Fitting a two-helix interface to a mycobacterial DUF6966 protein

A tryptophan on a helix lined with arginines was the landmark of this site. It belonged to a DUF6966 domain-containing protein from the Mycobacterium avium complex, and the binder was a 65-residue minibinder. Nothing was measured at the bench: all structures were computed, and each effect was judged from the predicted interface.

The target, possibly one domain of the protein: MKDDAQMCTAESGNGNANTDNDLEVPADLLGVLDELIDKLPTFDTGTGCQRWVTWLARSRQRIARGDPHGIDELLSAYGGMGSFNDLELNDDLDRLRSRARQIARRTKRELDARDHE

The starting binder: PPLSEEEEEDISIIAYRIFYELVDRIDEANGLDPNDPETQKKVDEAYKIFDPLLKEFLKILDELQ

Folding the sequences together gives this model.
Amino acid sequence: MKDDAQMCTAESGNGNANTDNDLEVPADLLGVLDELIDKLPTFDTGTGCQRWVTWLARSRQRIARGDPHGIDELLSAYGGMGSFNDLELNDDLDRLRSRARQIARRTKRELDARDHE
Amino acid sequence: PPLSEEEEEDISIIAYRIFYELVDRIDEANGLDPNDPETQKKVDEAYKIFDPLLKEFLKILDELQ
């Protein structure tokens, strides 16, 4: 009789699949993140690149499963000095970085608007 | 003067940046794999505590202005 089965899955609560917190997954954002995660390691502009690849990948996983937490995580990569936004990139990667930020900011504003109205 | 909506957004982004950098450092110090679902579940629990506190803190600051 083996039962620790519920550790990684939270289906027991069931009543409430969290209707208000789930994110409608923005497919265009996931596509942009996939391109960034794929291309950044081959661009290899310095010692900091891999940490941002890891940060992007982790936020992508949360976003893909509909967790709005991932939007805050992704946007946090752009804040402050020494952020992902400060990394020197070629034009193609810079465009992808800007597009990911733009989609994430729009998504965050839509989530916040639901909470205020 | 009270913080504008843009200034509050910028402060929030920096606060989340600090949160995730602290989480990364704590996970690394404990030898936790960031891709392990149990690690990410604990991070999700910490976020659930942090996020509403940050929002409440920003509201208090705005009222003090």
């Amino acid at each position: 009789m083996k039962d620790d089965a519920q550790m990684c899955t939270a289906e027991s609560g069931n009543g409430n699949a969290n209707t208000d917190n789930d994110l409608e997954v923005p497919a265009d954002l996931l596509g942009v993140l996939d391109e960034l995660i794929d291309k950044l390691p081959t661009f290899d502009t310095g010692t900091g690149c891999q940490r941002w690849v890891t940060w992007l990948a982790r936020s992508r996983q949360r976003i893909a499963r509909g967790d709005p937490h991932g939007i805050d995580e992704l946007l946090s990569a752009y804040g402050g000095m020494g952020s992902f936004n400060d990394l020197e990139l070629n034009d193609d990667l810079d465009r992808l970085r800007s597009r990911a930020r733009q989609i994430a900011r729009r998504t965050k504003r839509e989530l916040d608007a639901r909470d205020h109205e | 003067p009270p913080l504008s909506e843009e200034e509050e957004e910028d402060i929030s982004i920096i606060a989340y940046r600090i949160f995730y950098e602290l989480v990364d450092r704590i996970d690394e110090a404990n030898g936790l794999d960031p891709n392990d679902p149990e690690t990410q579940k604990k991070v999700d629990e910490a976020y659930k505590i942090f996020d509403p506190l940050l929002k409440e803190f920003l509201k208090i600051l705005d009222e003090l202005q």

That tryptophan, the target's Trp55, lay against Arg17, Tyr20 and Glu21 of the binder's first helix, with the target's Gly79–Ser83 loop nearby. The binder's second helix faced the target's Arg62, Arg65, Asp67, His69 and Asp72. Each mutant was built from the best design so far, the reference, and compared with it. All edits were to the binder.

The first mutant combined Y20F, P37E and Y47K. Tyr20 had packed against the target's Trp55, His69 and Glu73 and hydrogen-bonded to His69. Tyr47 had lain against His69 and Asp72, hydrogen-bonding to the latter, while Pro37 had no lasting contact. Predicted binding was stronger, and this became the reference. Phe20 stayed on Trp55 and Glu73, Lys47 hydrogen-bonded to His69 and formed a salt bridge with Asp72, and Glu37 found no steady partner. Pairing lysine with that carboxylate plausibly helped, though no edit was tested alone.

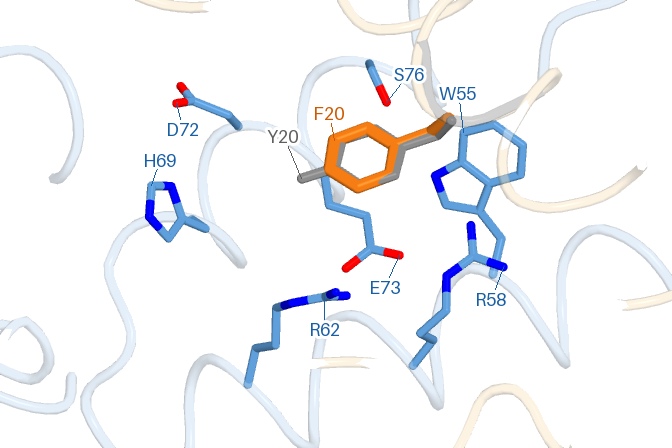
Y20F near the target's Trp55, His69 and Glu73, with the old side chain gray, the new one orange and target residues blue. These views use one predicted model apiece and draw its polar contacts as dashes; the text counts only contacts that most of the models share.

D24E and K48H came next. Asp24, in the first helix, had formed a salt bridge with the target's Arg58, and Lys48, in the second, had only grazed the target's Asp20 and His69. The mutant ranked far worse. The binder shifted, Glu24 paired with Arg51 instead, and His48 made no lasting contact. The extra methylene may have favored a different arginine at the expense of the overall fit.

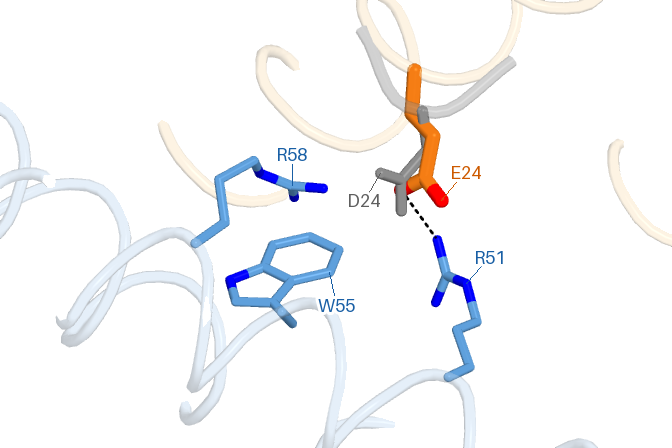
D24E with the target's Arg51, Trp55 and Arg58.

V43A, D44L and K47E altered the second helix. Val43 had brushed the target's Arg62, Asp44 had paired with Arg62 while lying near Asp67 and against His69, and Lys47 had engaged His69 and Asp72. The predicted loss was large. No reliable pose emerged, so new contacts could not be read. Glu47 would have faced Asp72 with a like charge, and leucine could offer Arg62 no polar partner.

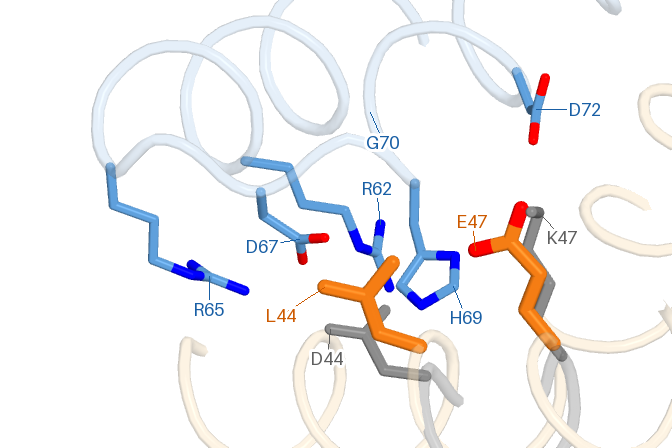
K47E and D44L, overlaid on the earlier pose, near the target's Arg62, Asp67, His69 and Asp72.

R17L and E21F put hydrophobic side chains on the first helix. Arg17 had packed against the target's Trp52, Trp55, Ser76 and Ser83 and hydrogen-bonded to the backbone of Gly79, Met81 and Gly82. Glu21 had rested on Trp55 and paired with Arg51. Predicted binding was much weaker, with no trustworthy placement. Leucine cannot donate side-chain hydrogen bonds to a loop, nor can phenylalanine form a salt bridge, so either edit could have been costly.

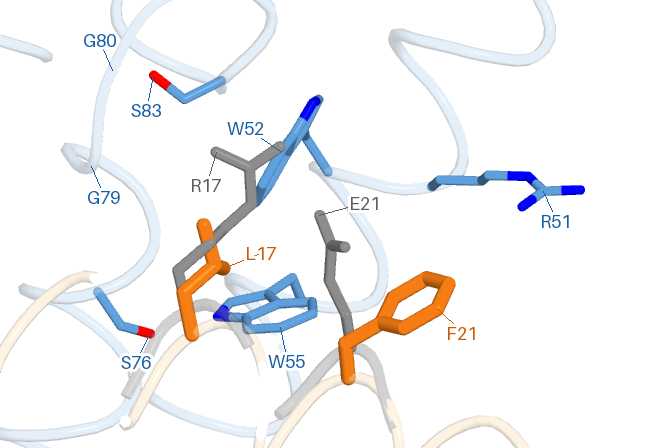
R17L and E21F near the target's Arg51, Trp55, Ser76 and Gly79.

Another mutant joined R17L to E9Q and F20H. Besides Arg17's hold on the loop, this involved Glu9's salt bridge to the target's Arg105 and Phe20's packing on Trp55 and Glu73. It was predicted to bind far worse and could not be placed with confidence. The repeat cast suspicion on Leu17, but the lost charge and the smaller, more polar ring were also candidates.

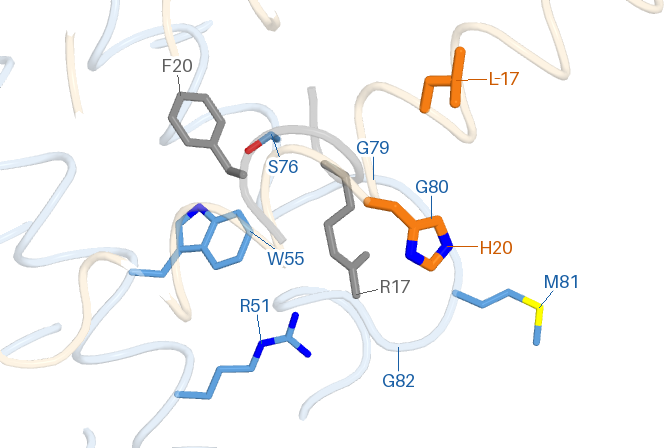
R17L and F20H, superposed on the earlier pose, with the target's Trp55, Ser76 and Gly79–Gly82.

E6S, F20Y and E21R followed. Glu6 had no regular partner, Phe20 and Glu21 had both leaned on the target's Trp55, and Glu21 had paired with Arg51. The result was a large predicted loss, and the binder's position was uncertain. An arginine facing Arg51 would turn attraction into repulsion, although the restored hydroxyl at position 20 may also have mattered.

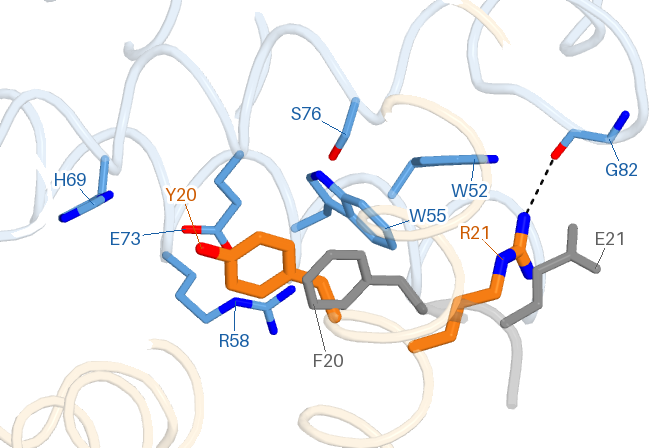
F20Y and E21R around the target's Trp55, Arg58 and Glu73.

D44E, K47R and K48E were then tried together. Asp44 had paired with the target's Arg62 and Lys47 with Asp72, while Lys48 lay at the fringe near His69. This mutant ranked much worse and gave no dependable pose. Positions 44 and 47 had kept their charges, so the longer acid or the bulkier guanidinium may have fitted poorly. The charge reversal at 48 could not be judged separately.

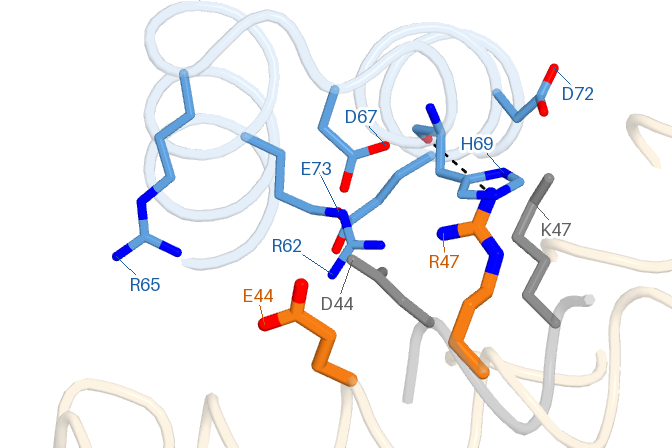
K47R and D44E beside the target's Arg62, Asp67, His69 and Asp72.

V43T and D44N changed two neighbors. Val43 had made glancing contact with the target's Arg62, and Asp44 had sat between that arginine and the like-charged Asp67. The pair brought a predicted gain and was carried forward. Asn44 hydrogen-bonded to both Arg62 and Asp67 and still packed against His69, while Thr43 remained marginal. An amide both accepts and donates hydrogen bonds, which probably suited a spot between opposite charges, though the threonine may have contributed.

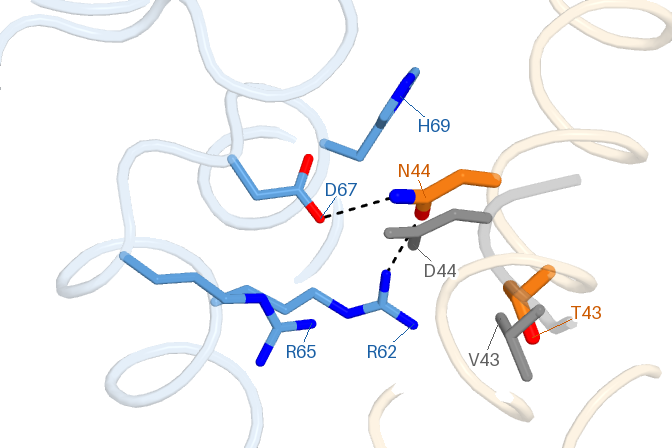
D44N and V43T with the target's Arg62, Asp67 and His69.

E9K and D24Q replaced two acids on the first helix, which had formed salt bridges with the target's Arg105 and Arg58, respectively. Predicted binding fell sharply. Lys9 had no stable contact, and Gln24 held Arg58 by a hydrogen bond alone. This arginine-rich surface seemed to prefer negative charge at one or both positions.

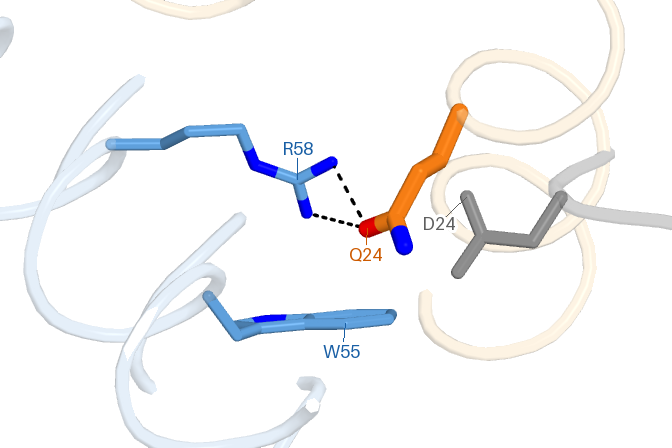
D24Q beside the target's Trp55 and Arg58.

F20H and N44E touched both helices. Phe20 had packed on the target's Trp55 and Glu73, and Asn44 had linked Arg62 and Asp67. The mutant was predicted to bind much worse, and no convincing complex formed. Glutamate would have put negative charge back beside Asp67, and histidine offered Trp55 less nonpolar surface.

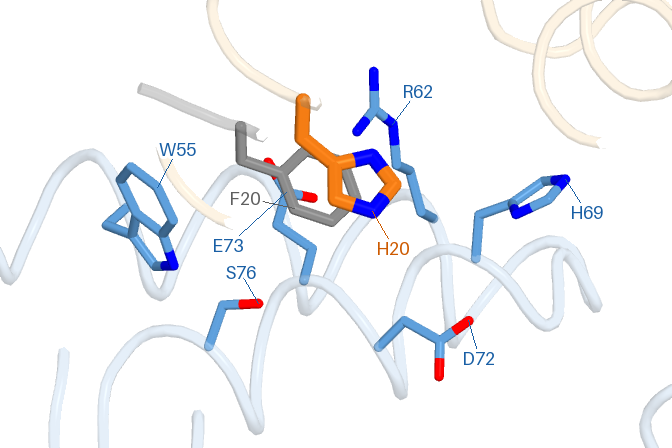
F20H among the target's Trp55, His69 and Glu73.

Next were F20Y, E37D and K47F. Phe20 had lain on the target's Trp55 and Glu73, Glu37 had skimmed Arg65, and Lys47 had bonded to His69 and Asp72. The design ranked far below the reference. Tyr20 packed on the same partners and Asp37 gained a salt bridge with Arg65, but Phe47 could only rest against His69 and Asp72. Losing the lysine's polar bonds was the most visible explanation, if not necessarily the whole one.

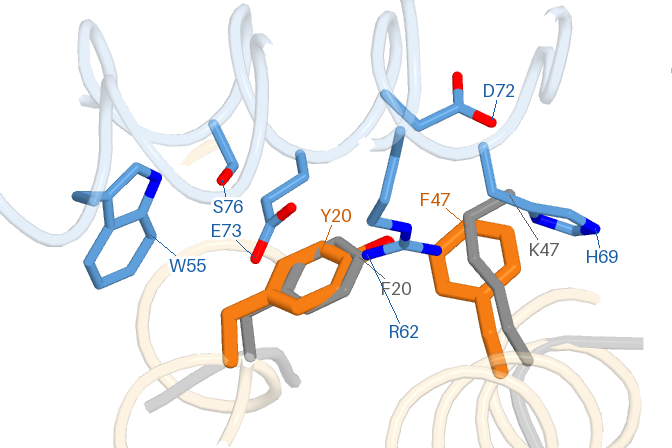
F20Y and K47F with the target's Trp55, His69, Asp72 and Glu73.

E21W was paired with T43D. Glu21 had paired with the target's Arg51 and packed on Trp55, whereas Thr43 had scarcely reached Arg62. A large predicted loss followed, without a credible pose. Like the phenylalanine and arginine tried at 21, tryptophan removed Arg51's acidic partner and added bulk. Asp43 could also have been responsible.

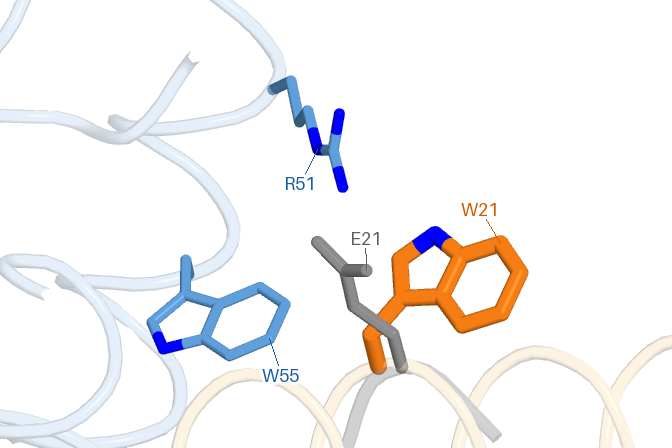
E21W, laid over the earlier pose, beside the target's Arg51 and Trp55.

I13A and K48E were tested together. Ile13, in the first helix, had packed against the target's Ser76, and Lys48 by now formed a salt bridge with the target's Asp20. Predicted binding was stronger, making this the new reference. Ala13 lightly touched Leu75, Ser76 and Gly79, and Glu48 packed against His69 and hydrogen-bonded to it. The binder's Glu5 and Asp10 also gained salt bridges to the target's Arg109 and Arg101. A smaller residue may have let the first helix settle toward those arginines, but the credit could not be divided between the edits.

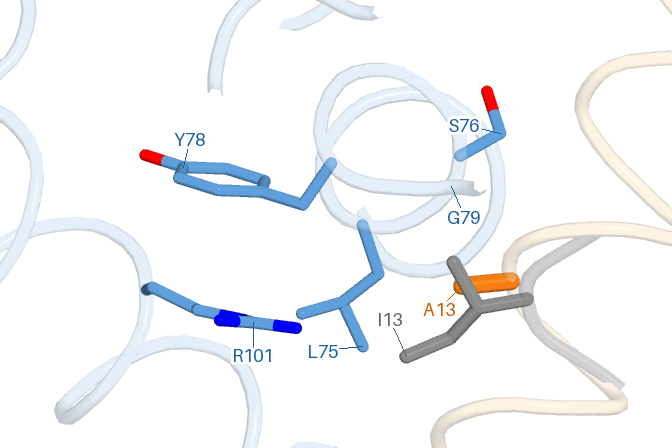
I13A near the target's Leu75, Ser76, Gly79 and Arg101.

I14V and K41E came next. Ile14 had covered the target's Gly79 and Gly80, and Lys41, in the second helix, had no consistent contact. Predicted binding was about the same, and the reference stood. Val14 packed only on Gly79, while Glu41 paired with Arg65 but also came near Asp67. Gains and losses may have cancelled, or neither position mattered much.

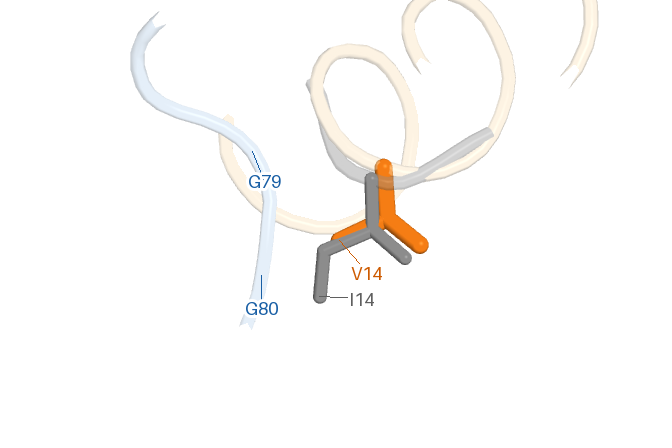
I14V against the target's Gly79 and Gly80.

Another mutant carried E6W, F20K and K47R. Glu6 had brushed the target's Arg105, Phe20 had packed on Trp55 and Glu73, and Lys47 had engaged His69 and Asp72. It ranked far worse, with no reliable placement. Lysine at 20 gave up the ring beside Trp55, a plausible cause, and arginine at 47 again accompanied a predicted loss without being isolated.

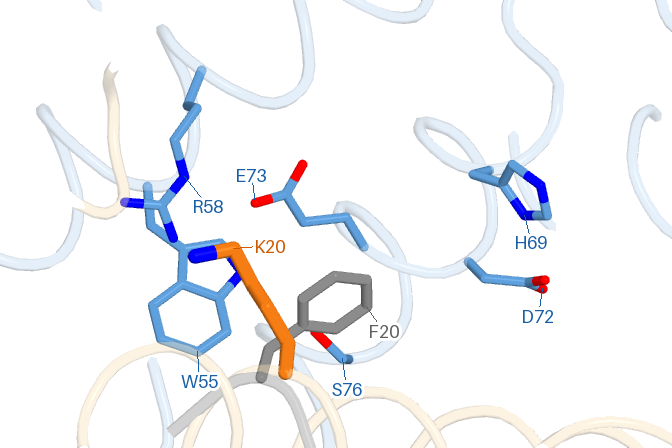
F20K, overlaid on the earlier pose, near the target's Trp55, Arg58 and Glu73.

F20Y was then combined with T43I. Phe20 had rested on the target's Trp55 and Glu73, and Thr43 had just reached Arg62. Predicted binding was far weaker. Tyr20 kept the same packing partners, but Ile43 had no steady contact, and the binder's Asn44 lost its hydrogen bonds to Arg62 and Asp67. Either the larger neighbor or the added hydroxyl may have nudged the second helix. Every return to tyrosine had fared badly, though always alongside other edits.

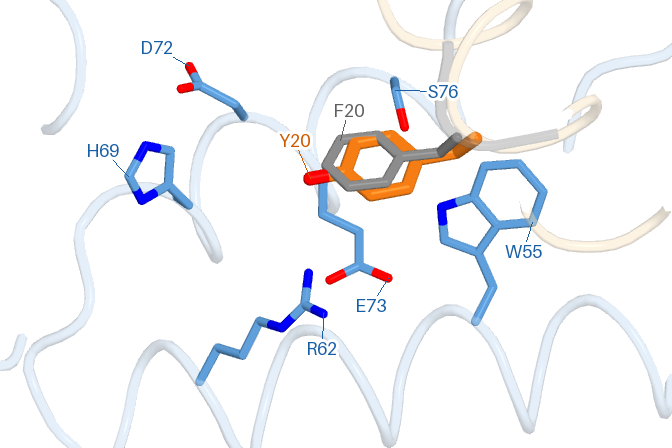
F20Y with the target's Trp55, Arg62, His69 and Glu73.

Q40L and N44D both faced the target's Arg62. Gln40 had packed against it, and Asn44 had hydrogen-bonded to it and to Asp67. The outcome was a predicted loss. Leu40 spread across Arg58, Gln61 and Arg62, while Asp44 regained the Arg62 salt bridge along with its like-charge approach to Asp67. This fitted the inference that an amide suited position 44 better than an acid, although leucine may have carried its own cost.

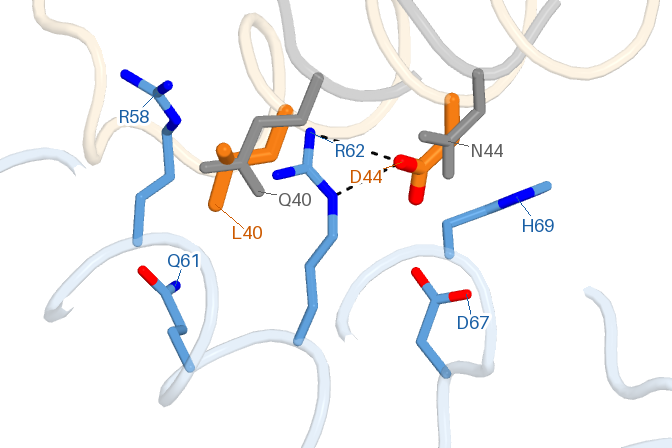
N44D and Q40L with the target's Arg58, Gln61, Arg62 and Asp67.

E5D, E6Q and A13G altered the early turns of the first helix. Glu5 had paired with the target's Arg109, Glu6 had grazed Arg105, and Ala13 had lightly met Leu75, Ser76 and Gly79. The mutant was predicted to bind worse. Asp5 lost Arg109, Gln6 stayed peripheral, Gly13 no longer touched Leu75, and the binder's Asp10 lost its salt bridge to Arg101. Aspartate was probably too short, and glycine may have loosened the helix.

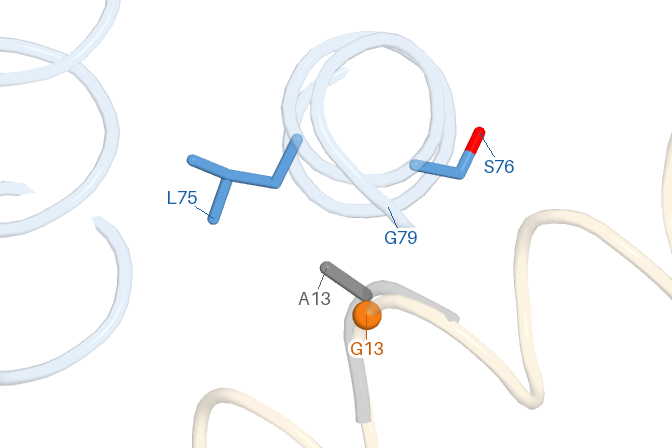
A13G beside the target's Leu75, Ser76 and Gly79.

The best design overall was the reference established by I13A and K48E, which also carried Y20F, P37E, Y47K, V43T and D44N. It ranked far better than the start, and its interface was predicted with confidence.

Its sequence: PPLSEEEEEDISAIAYRIFFELVDRIDEANGLDPNDEETQKKTNEAKEIFDPLLKEFLKILDELQ

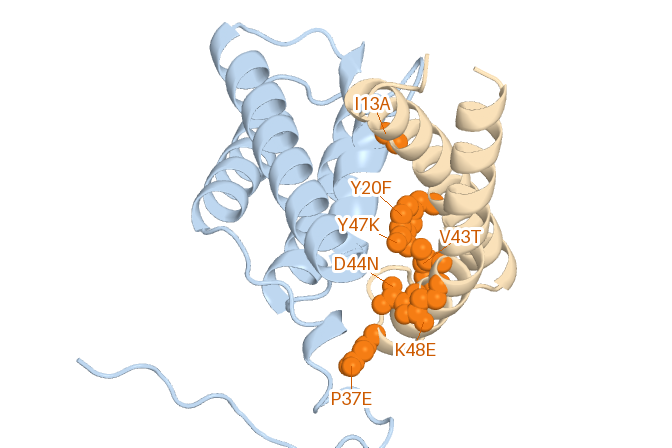
The final complex, with the target pale blue, the binder pale orange and the side chains that differ from the start as orange spheres.

The predictions favored a first helix with Arg17 hydrogen-bonding to the target's loop backbone at Gly79, Met81 and Gly82, and Phe20 against Trp55. Around that center they favored acids of suitable reach, with the binder's Glu21 meeting Arg51, Asp24 meeting Arg58, and Glu5, Glu9 and Asp10 facing the cluster of Arg101, Arg105 and Arg109. Alanine suited position 13, and position 14 appeared to tolerate isoleucine or valine.

On the second helix they favored Asn44 between the target's Arg62 and Asp67, with threonine beside it at 43, Lys47 paired with Asp72, and Glu48 against His69. Because edits always came in groups, these preferences remained inferences. The changes to avoid, by the same predictions, were hydrophobic replacements for the binder's polar anchors, positive charge facing the target's arginines, an acid at 44, and tyrosine, histidine or lysine in place of Phe20. Even swaps that preserved charge, such as D24E, K47R and E5D, appeared only in mutants that ranked worse.